# Side-chain replacements in a minibinder against a TNase-like domain

A binder for this site must accommodate charged and nonpolar groups at close quarters. The target, a TNase-like domain-containing protein from Alphaproteobacteria, presents strands and loops in which arginines and carboxylates lie among aromatic and aliphatic side chains. Covering such a surface strips water from polar groups, a cost that packing, hydrogen bonds and salt bridges have to repay.

Target sequence: MLSAAPPPAIVCERPWVIDGDTISCRNLPARVRIVGIDAPELPGHCNPGRRCTPGNGGAAKRALIAMVRGGRVTLRPQGRDAYGRLLARVSVNGVDVSCRMVALGHAVYRYAPIRC

Starting binder, a helical design of 66 residues: QPLDYDDPEAIKAYARTLSNEALVELYRDLFRSGRDRNLRDAAEDQLYASFSPEEVHEIFEEIQGN

Predicted complex (target, then binder):
């Protein structure tokens, strides 16, 4: 008996890293928010009144850059947020980016629960 | 004249009034300073309304300097 095939992933063409938990894809009409995690903001980007993850946002961004340049980036969309961003599980060569960013110490689990 | 940076509807309306050139310059200033997160987010959203996805991607590459 065959299991149902998983839904096809969307390829992110020419990924561009905005910060440690957000990318853009040349082929998509919205920013992609990497689900289940929060990375530190870039310097100066944490406005008063927001609960920002502590840490080095520049280092988080650079780590994500290295990941997306290392292989094929794919997305499994889960919806949109109030800002119109595409909420998605992001993988590079089959490695889940949310899980990897937390393992490297560049993000924390937050918002939607995810499994690693 | 003064924009209420705590009023999301005023921010979105302001971003929609900008020419394409002014929108890109506003976004550049906000991204590089890190100030005014709500206005920066509205400008990013307006970029996708005013430009093709390919053009927005190029704008991000230019401004953010990865």
């Amino acid at each position: 008996m065959l299991s149902a095939a998983p839904p096809p992933a969307i390829v992110c063409e020419r990924p561009w890293v905005i910060d440690g938990d957000t990318i853009s894809c040349r082929n998509l009409p919205a920013r992609v928010r990497i689900v289940g995690i929060d990375a530190p903001e870039l310097p100066g980007h944490c406005n008063p009144g927001r609960r920002c993850t502590p840490g080095n946002g520049g280092a988080a961004k650079r780590a994500l850059i290295a990941m997306v340049r290392g292989g094929r980036v794919t997305l499994r969309p889960q919806g949109r947020d109030a800002y119109g961003r595409l909420l998605a599980r992001v993988s590079v060569n089959g490695v889940d980016v949310s899980c990897r960013m937390v393992a490297l110490g560049h993000a924390v689990y937050r918002y939607a629960p995810i499994r690693c | 004249q003064p924009l209420d940076y705590d009023d999301p509807e005023a921010i979105k309306a302001y971003a929609r009034t900008l020419s394409n050139e002014a929108l890109v310059e506003l976004y550049r200033d906000l991204f590089r300073s890190g100030r005014d997160r709500n206005l920066r987010d509205a400008a990013e959203d307006q970029l996708y309304a005013s430009f093709s996805p390919e053009e927005v991607h190029e704008i991000f590459e230019e401004i953010q300097g990865n």

All structures and effects on binding described here are computed, not measured. Each mutant is made from and compared with the reference, meaning the best design so far, which at first is the starting binder.

## R40S

R40S, in binder helix 3, is predicted to weaken binding. The arginine lies against target H45 and hydrogen bonds to it. Serine is probably too short to reach the histidine, although the mutant cannot be placed reliably enough to confirm this. The reference keeps R40.

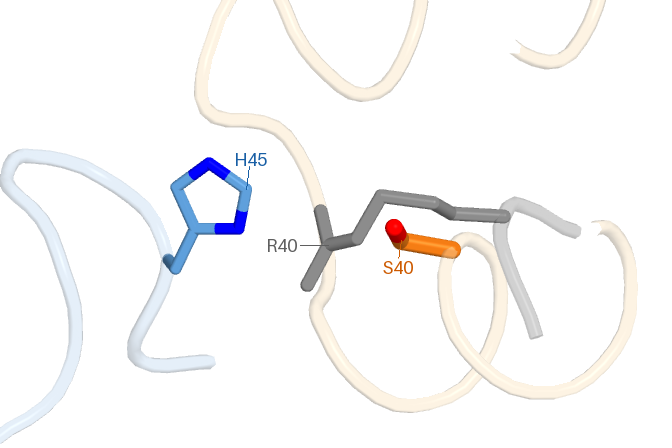
R40S beside target H45, with the old side chain in gray, the new one in orange and the target in blue. In every panel, a dashed line is a polar contact in that particular model; some don't hold up in repeat predictions, and the text doesn't count them.

## F31L

Replacing F31 in helix 2 with leucine leaves predicted binding about the same. The phenylalanine rests on target L42 and H45, with a backbone hydrogen bond to H45, whereas leucine holds no consistent contact. New salt bridges from binder R37 and R40 to target D19 may offset the loss. The replacement is not kept.

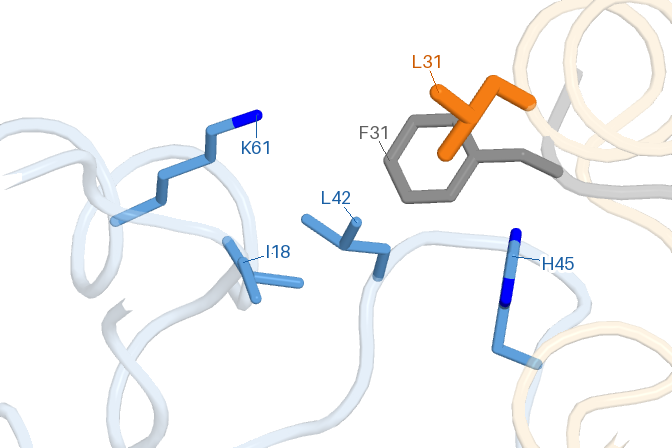
F31L with target I18, L42, H45 and K61.

## H57F

H57F, in helix 4, is expected to hurt binding and is set aside. The histidine sits against target W16, C25 and R26 and hydrogen bonds to S24 and the R14 backbone. The mutant's pose is uncertain, but phenylalanine lacks the ring nitrogens for such bonds, suggesting that aromatic bulk alone is insufficient.

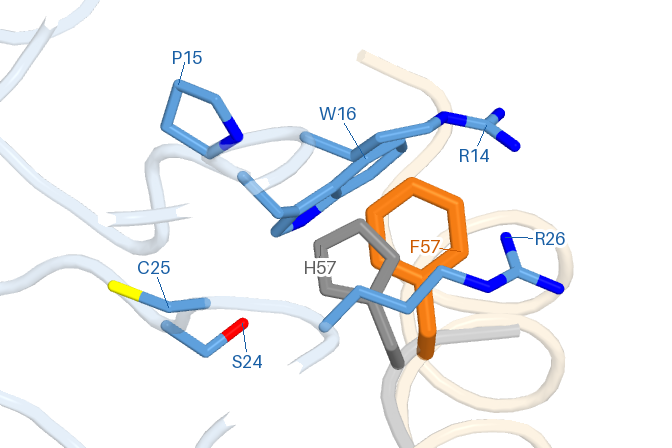
H57F among target R14, P15, W16, S24, C25 and R26.

## D45L and P53A

Together, D45L in helix 3 and P53A in helix 4 have little predicted effect. L45 contacts target Y83 as the aspartate does, while A53 only grazes target R26 and L28, giving up the proline's packing against L28 and P29. Binder P8, I11 and A42 gain contact with Y83, and binder R40 stops packing against target H45. These shifts may cancel, and the reference stands.

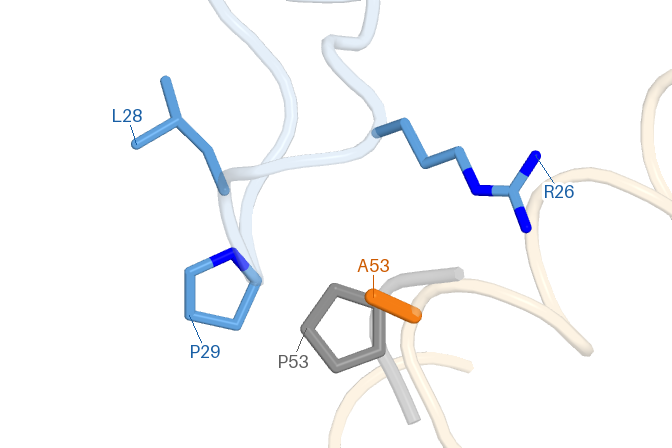
P53A near target R26, L28 and P29.

## E54D

Shortening E54 in helix 4 to aspartate is predicted to strengthen binding. The glutamate merely lies against target R26, whereas the aspartate forms a salt bridge with it. Since the charge is unchanged, the benefit plausibly comes from better placement of the carboxylate. Binder F60 also gains contact with target W16. This mutant becomes the reference.

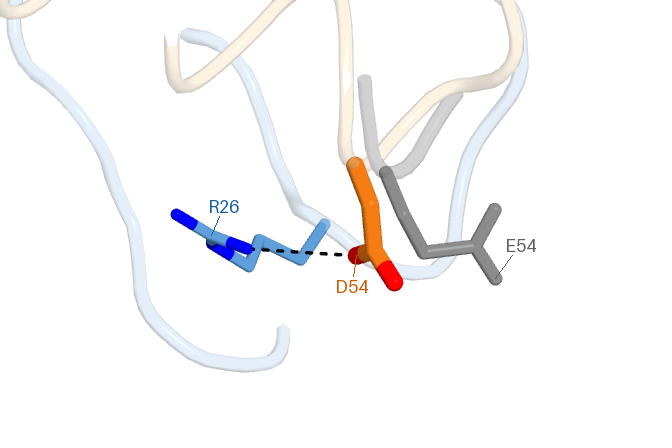
E54D beside target R26.

## Y48F and F60L

The combination of Y48F in helix 3 and F60L in helix 4 is expected to hurt. In the current reference, Y48 hydrogen bonds to target S24 and covers P29, A30 and R31, while F60 meets target W16, I18 and S24. Loss of the hydroxyl, of the F60 ring or of both could be responsible, and no dependable pose is available to separate them. Neither replacement is kept.

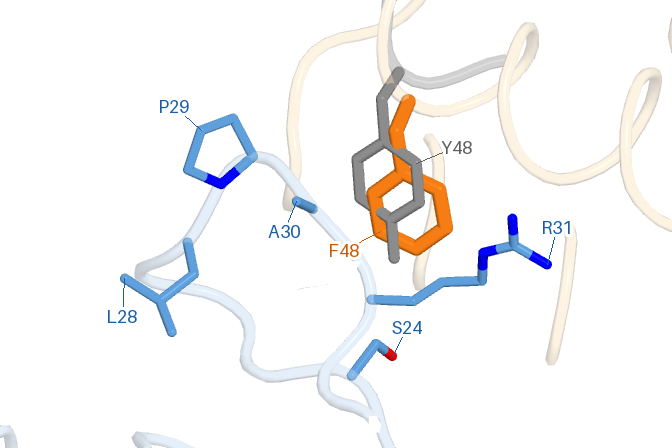
Y48F with target S24, L28, P29, A30 and R31.

## H57N

Asparagine in place of H57 is predicted to weaken binding greatly. Here the histidine nestles against target S24, C25 and R26, hydrogen bonding to S24 and the backbone of the other two. The mutant has no trustworthy pose. Taken with H57F, the result suggests that this position needs ring shape and polarity together, and H57 stays.

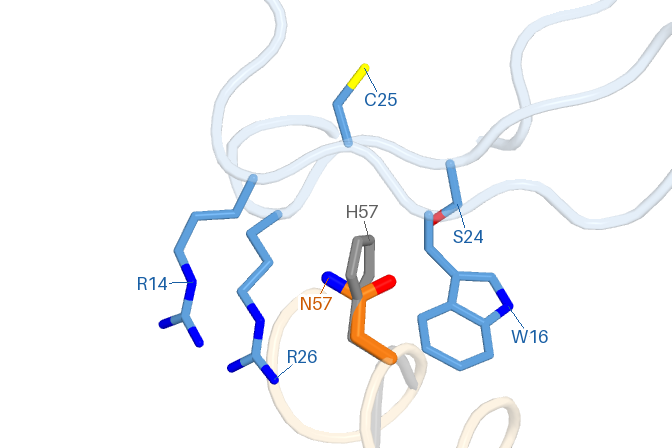
H57N laid onto the reference pose, with target R14, W16, S24, C25 and R26.

## R40L and P53I

R40L in helix 3, paired with P53I in helix 4, is expected to help substantially. Leucine preserves packing against target H45, which suggests that reach matters more than charge at position 40. Isoleucine contacts target R26 instead of the proline's partners, L28 and P29. Binder R37 gains a salt bridge to target D19 and binder H57 a hydrogen bond to R26, while binder Q64 loses contact with target I18. Neither replacement can be credited alone, and both enter the reference.

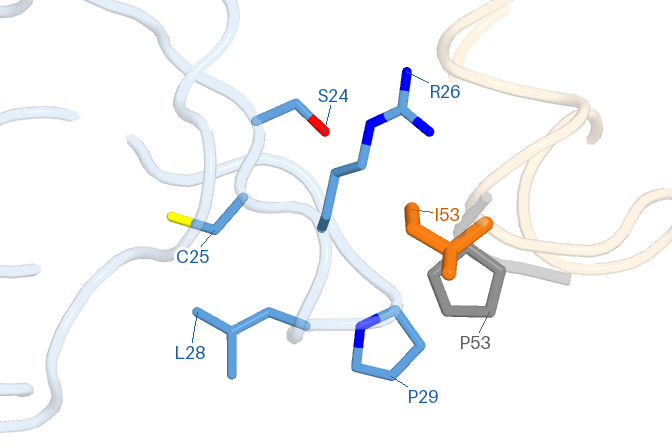
P53I with target S24, C25, R26, L28 and P29.

## D45L and I53F

A mutant carrying D45L and I53F is predicted to bind much more weakly and is dropped. L45 settles against target Y83, where the aspartate only brushes Y83 and R31. F53 lies on target N27, L28 and P29, abandoning the isoleucine's contact with R26. Binder A42, F60 and Q64 all gain packing, so the contacts do not readily explain so large a penalty. The earlier tolerance of D45L alongside P53A casts suspicion on the bulky phenylalanine without isolating it.

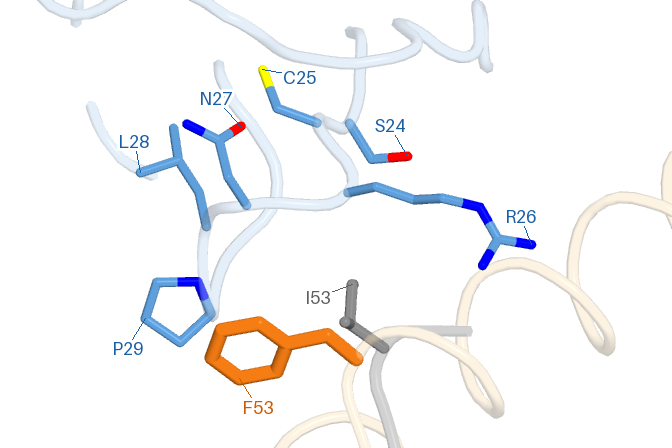
I53F beside target S24, C25, R26, N27, L28 and P29.

## F31Y and E61D

Introducing F31Y in helix 2 with E61D in helix 4 is expected to hurt binding. Tyrosine retains the phenylalanine's contacts and adds a hydrogen bond to target K61. Binder D61 still touches target W16 but lacks the glutamate's salt bridge to target R26, and binder N66 loses contact with target I65. The shorter acid is a plausible cause, though neither replacement is tested alone. The reference is unchanged.

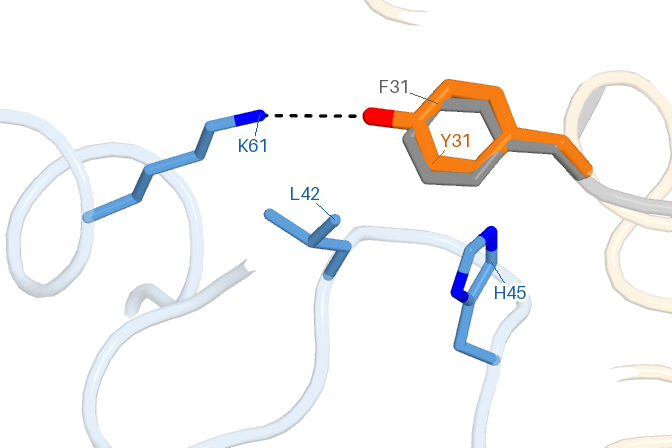
F31Y with target L42, H45 and K61.

## K12R

K12R, in helix 1, is expected neither to help nor to hurt appreciably. The lysine's hydrogen bond to the backbone of target A82 gives way to arginine packing against target Y83, apparently an even trade. K12 is retained.

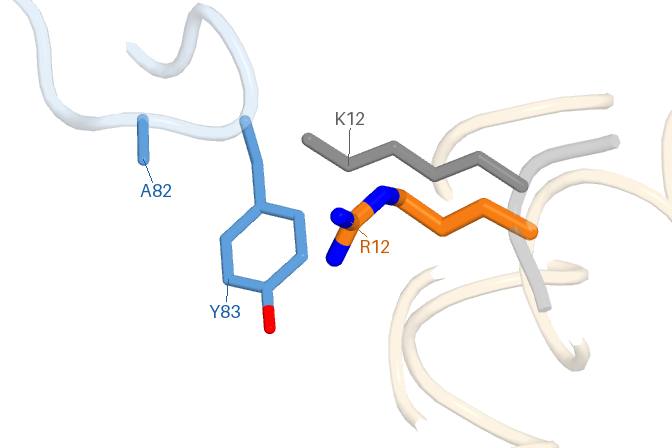
K12R near target A82 and Y83.

## R37K

Predicted binding is also essentially unchanged by R37K in helix 3. Lysine keeps the salt bridge to target E41 and the backbone hydrogen bond to N47, losing the bridge to target D19 but gaining contact with H45. Either cation seems adequate, and the reference keeps arginine.

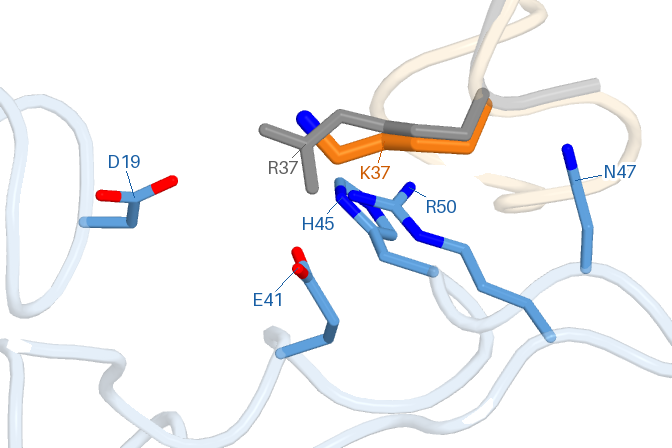
R37K among target D19, E41, H45, N47 and R50.

## D41L

D41L, in helix 3, is predicted to strengthen binding. The aspartate forms a salt bridge with target R31, whereas leucine makes a backbone hydrogen bond to it and lies against target Y83 and R85. Nonpolar packing may be worth more here because binder E44 and D45 can satisfy R31. Nearby, binder G34 gains a backbone hydrogen bond to target N47, and binder R37 and N38 gain contact with target R50 and Y83, respectively. The replacement is carried forward.

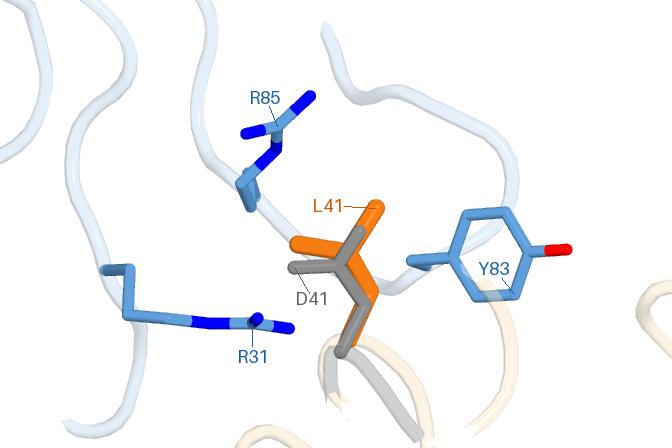
D41L with target R31, Y83 and R85.

## L41M and E44D

Combining L41M and E44D in helix 3 is expected to hurt severely, and neither is adopted. Methionine keeps contact with target Y83 but loses R85 and the backbone hydrogen bond to R31. D44 retains both the packing and the salt bridge with R31. Elsewhere, binder D45 loses its bridge to R31 and binder Y48 its hydrogen bond to target S24, although binder I53 gains contact with target L28 and P29. The helix may sit differently, through either replacement or both.

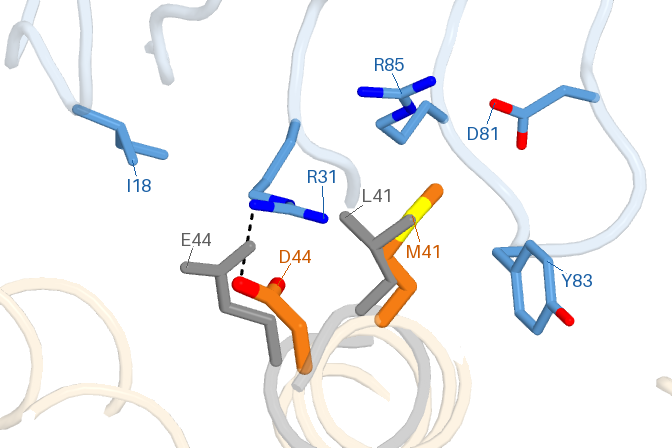
L41M and E44D with target I18, R31, D81, Y83 and R85.

## Q64L

Near the end of helix 4, Q64L is predicted to weaken binding sharply. Glutamine hydrogen bonds to target W16 and touches both W16 and I18, while leucine keeps only I18. Binder Y48 also loses its hydrogen bond to target S24, and binder H57 its bond to target R26 and contact with C25. The amide may therefore help position the wider interface. Q64 remains.

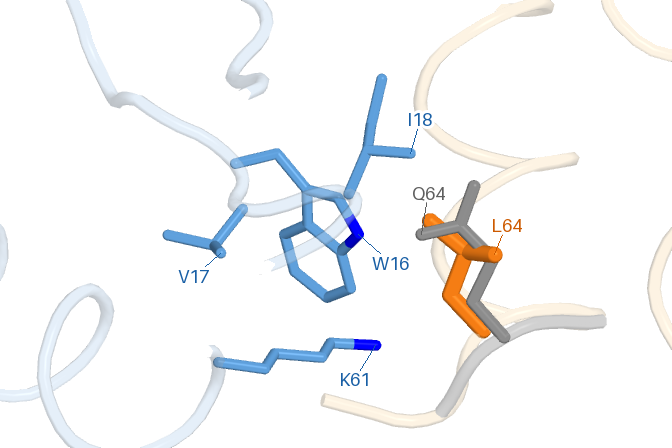
Q64L beside target W16, V17, I18 and K61.

## E61L

Leucine in place of E61 in helix 4 is expected to hurt greatly and is not kept. The glutamate lies along target W16 and forms a salt bridge with target R26. The mutant's placement is unresolved, but leucine cannot supply that ion pair, which is also missing from the mutant containing E61D.

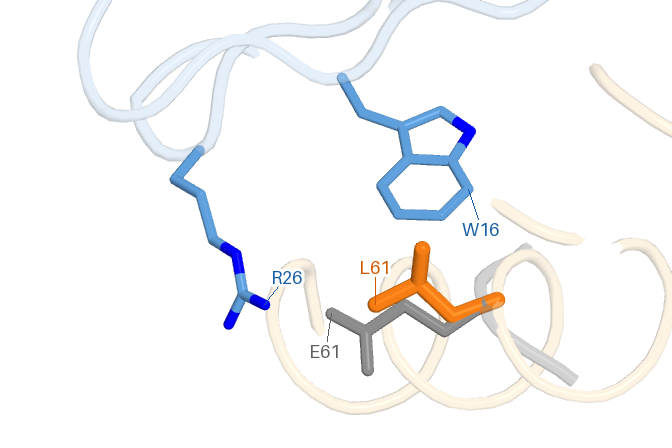
E61L laid onto the reference pose, with target W16 and R26.

## R40L, D41L, P53I and E54D combined

The best design of the series carries these four replacements. Its interface is modelled with confidence, and it is predicted to bind far more strongly than the starting binder.

Final sequence: QPLDYDDPEAIKAYARTLSNEALVELYRDLFRSGRDRNLLLAAEDQLYASFSIDEVHEIFEEIQGN

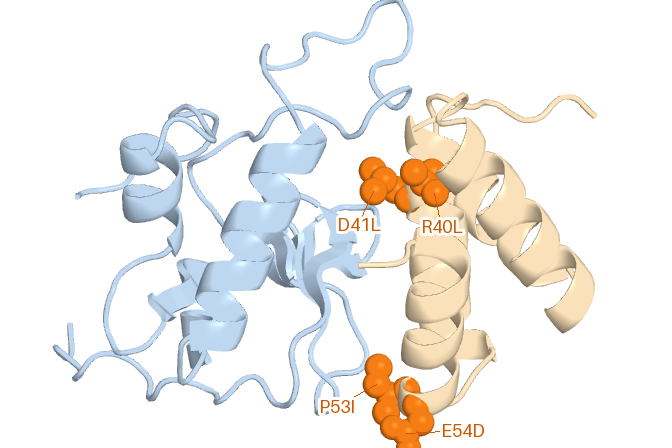
The whole final complex, with the target in pale blue, the binder in pale orange and the side chains that differ from the start as orange spheres.

## What the target asks of a binder

Along binder helix 4, the predictions favor precisely placed polar groups. Target R26 pairs with a short acid at position 54 and a longer one at 61. Histidine at 57 combines packing with hydrogen bonds to target S24 and R26, and glutamine at 64 bonds to target W16. Binder I53 and F60, with Y48 from helix 3, supply the surrounding packing, although the evidence for these three comes only from paired replacements.

On helix 3, the favored pattern is leucine at 40 against target H45, leucine at 41 against target Y83 and R85, and acids at 44 and 45 facing target R31. Binder positions 12 and 37 accept lysine or arginine, and position 31 tolerates leucine.

The predictions disfavor serine at 40, phenylalanine or asparagine at 57, and leucine at 61 or 64, as well as the pairs Y48F/F60L, D45L/I53F, F31Y/E61D and L41M/E44D. Overall, they favor added nonpolar surface where it fits and nearby target charges still have partners, while preserving the polar contacts around target W16, S24 and R26.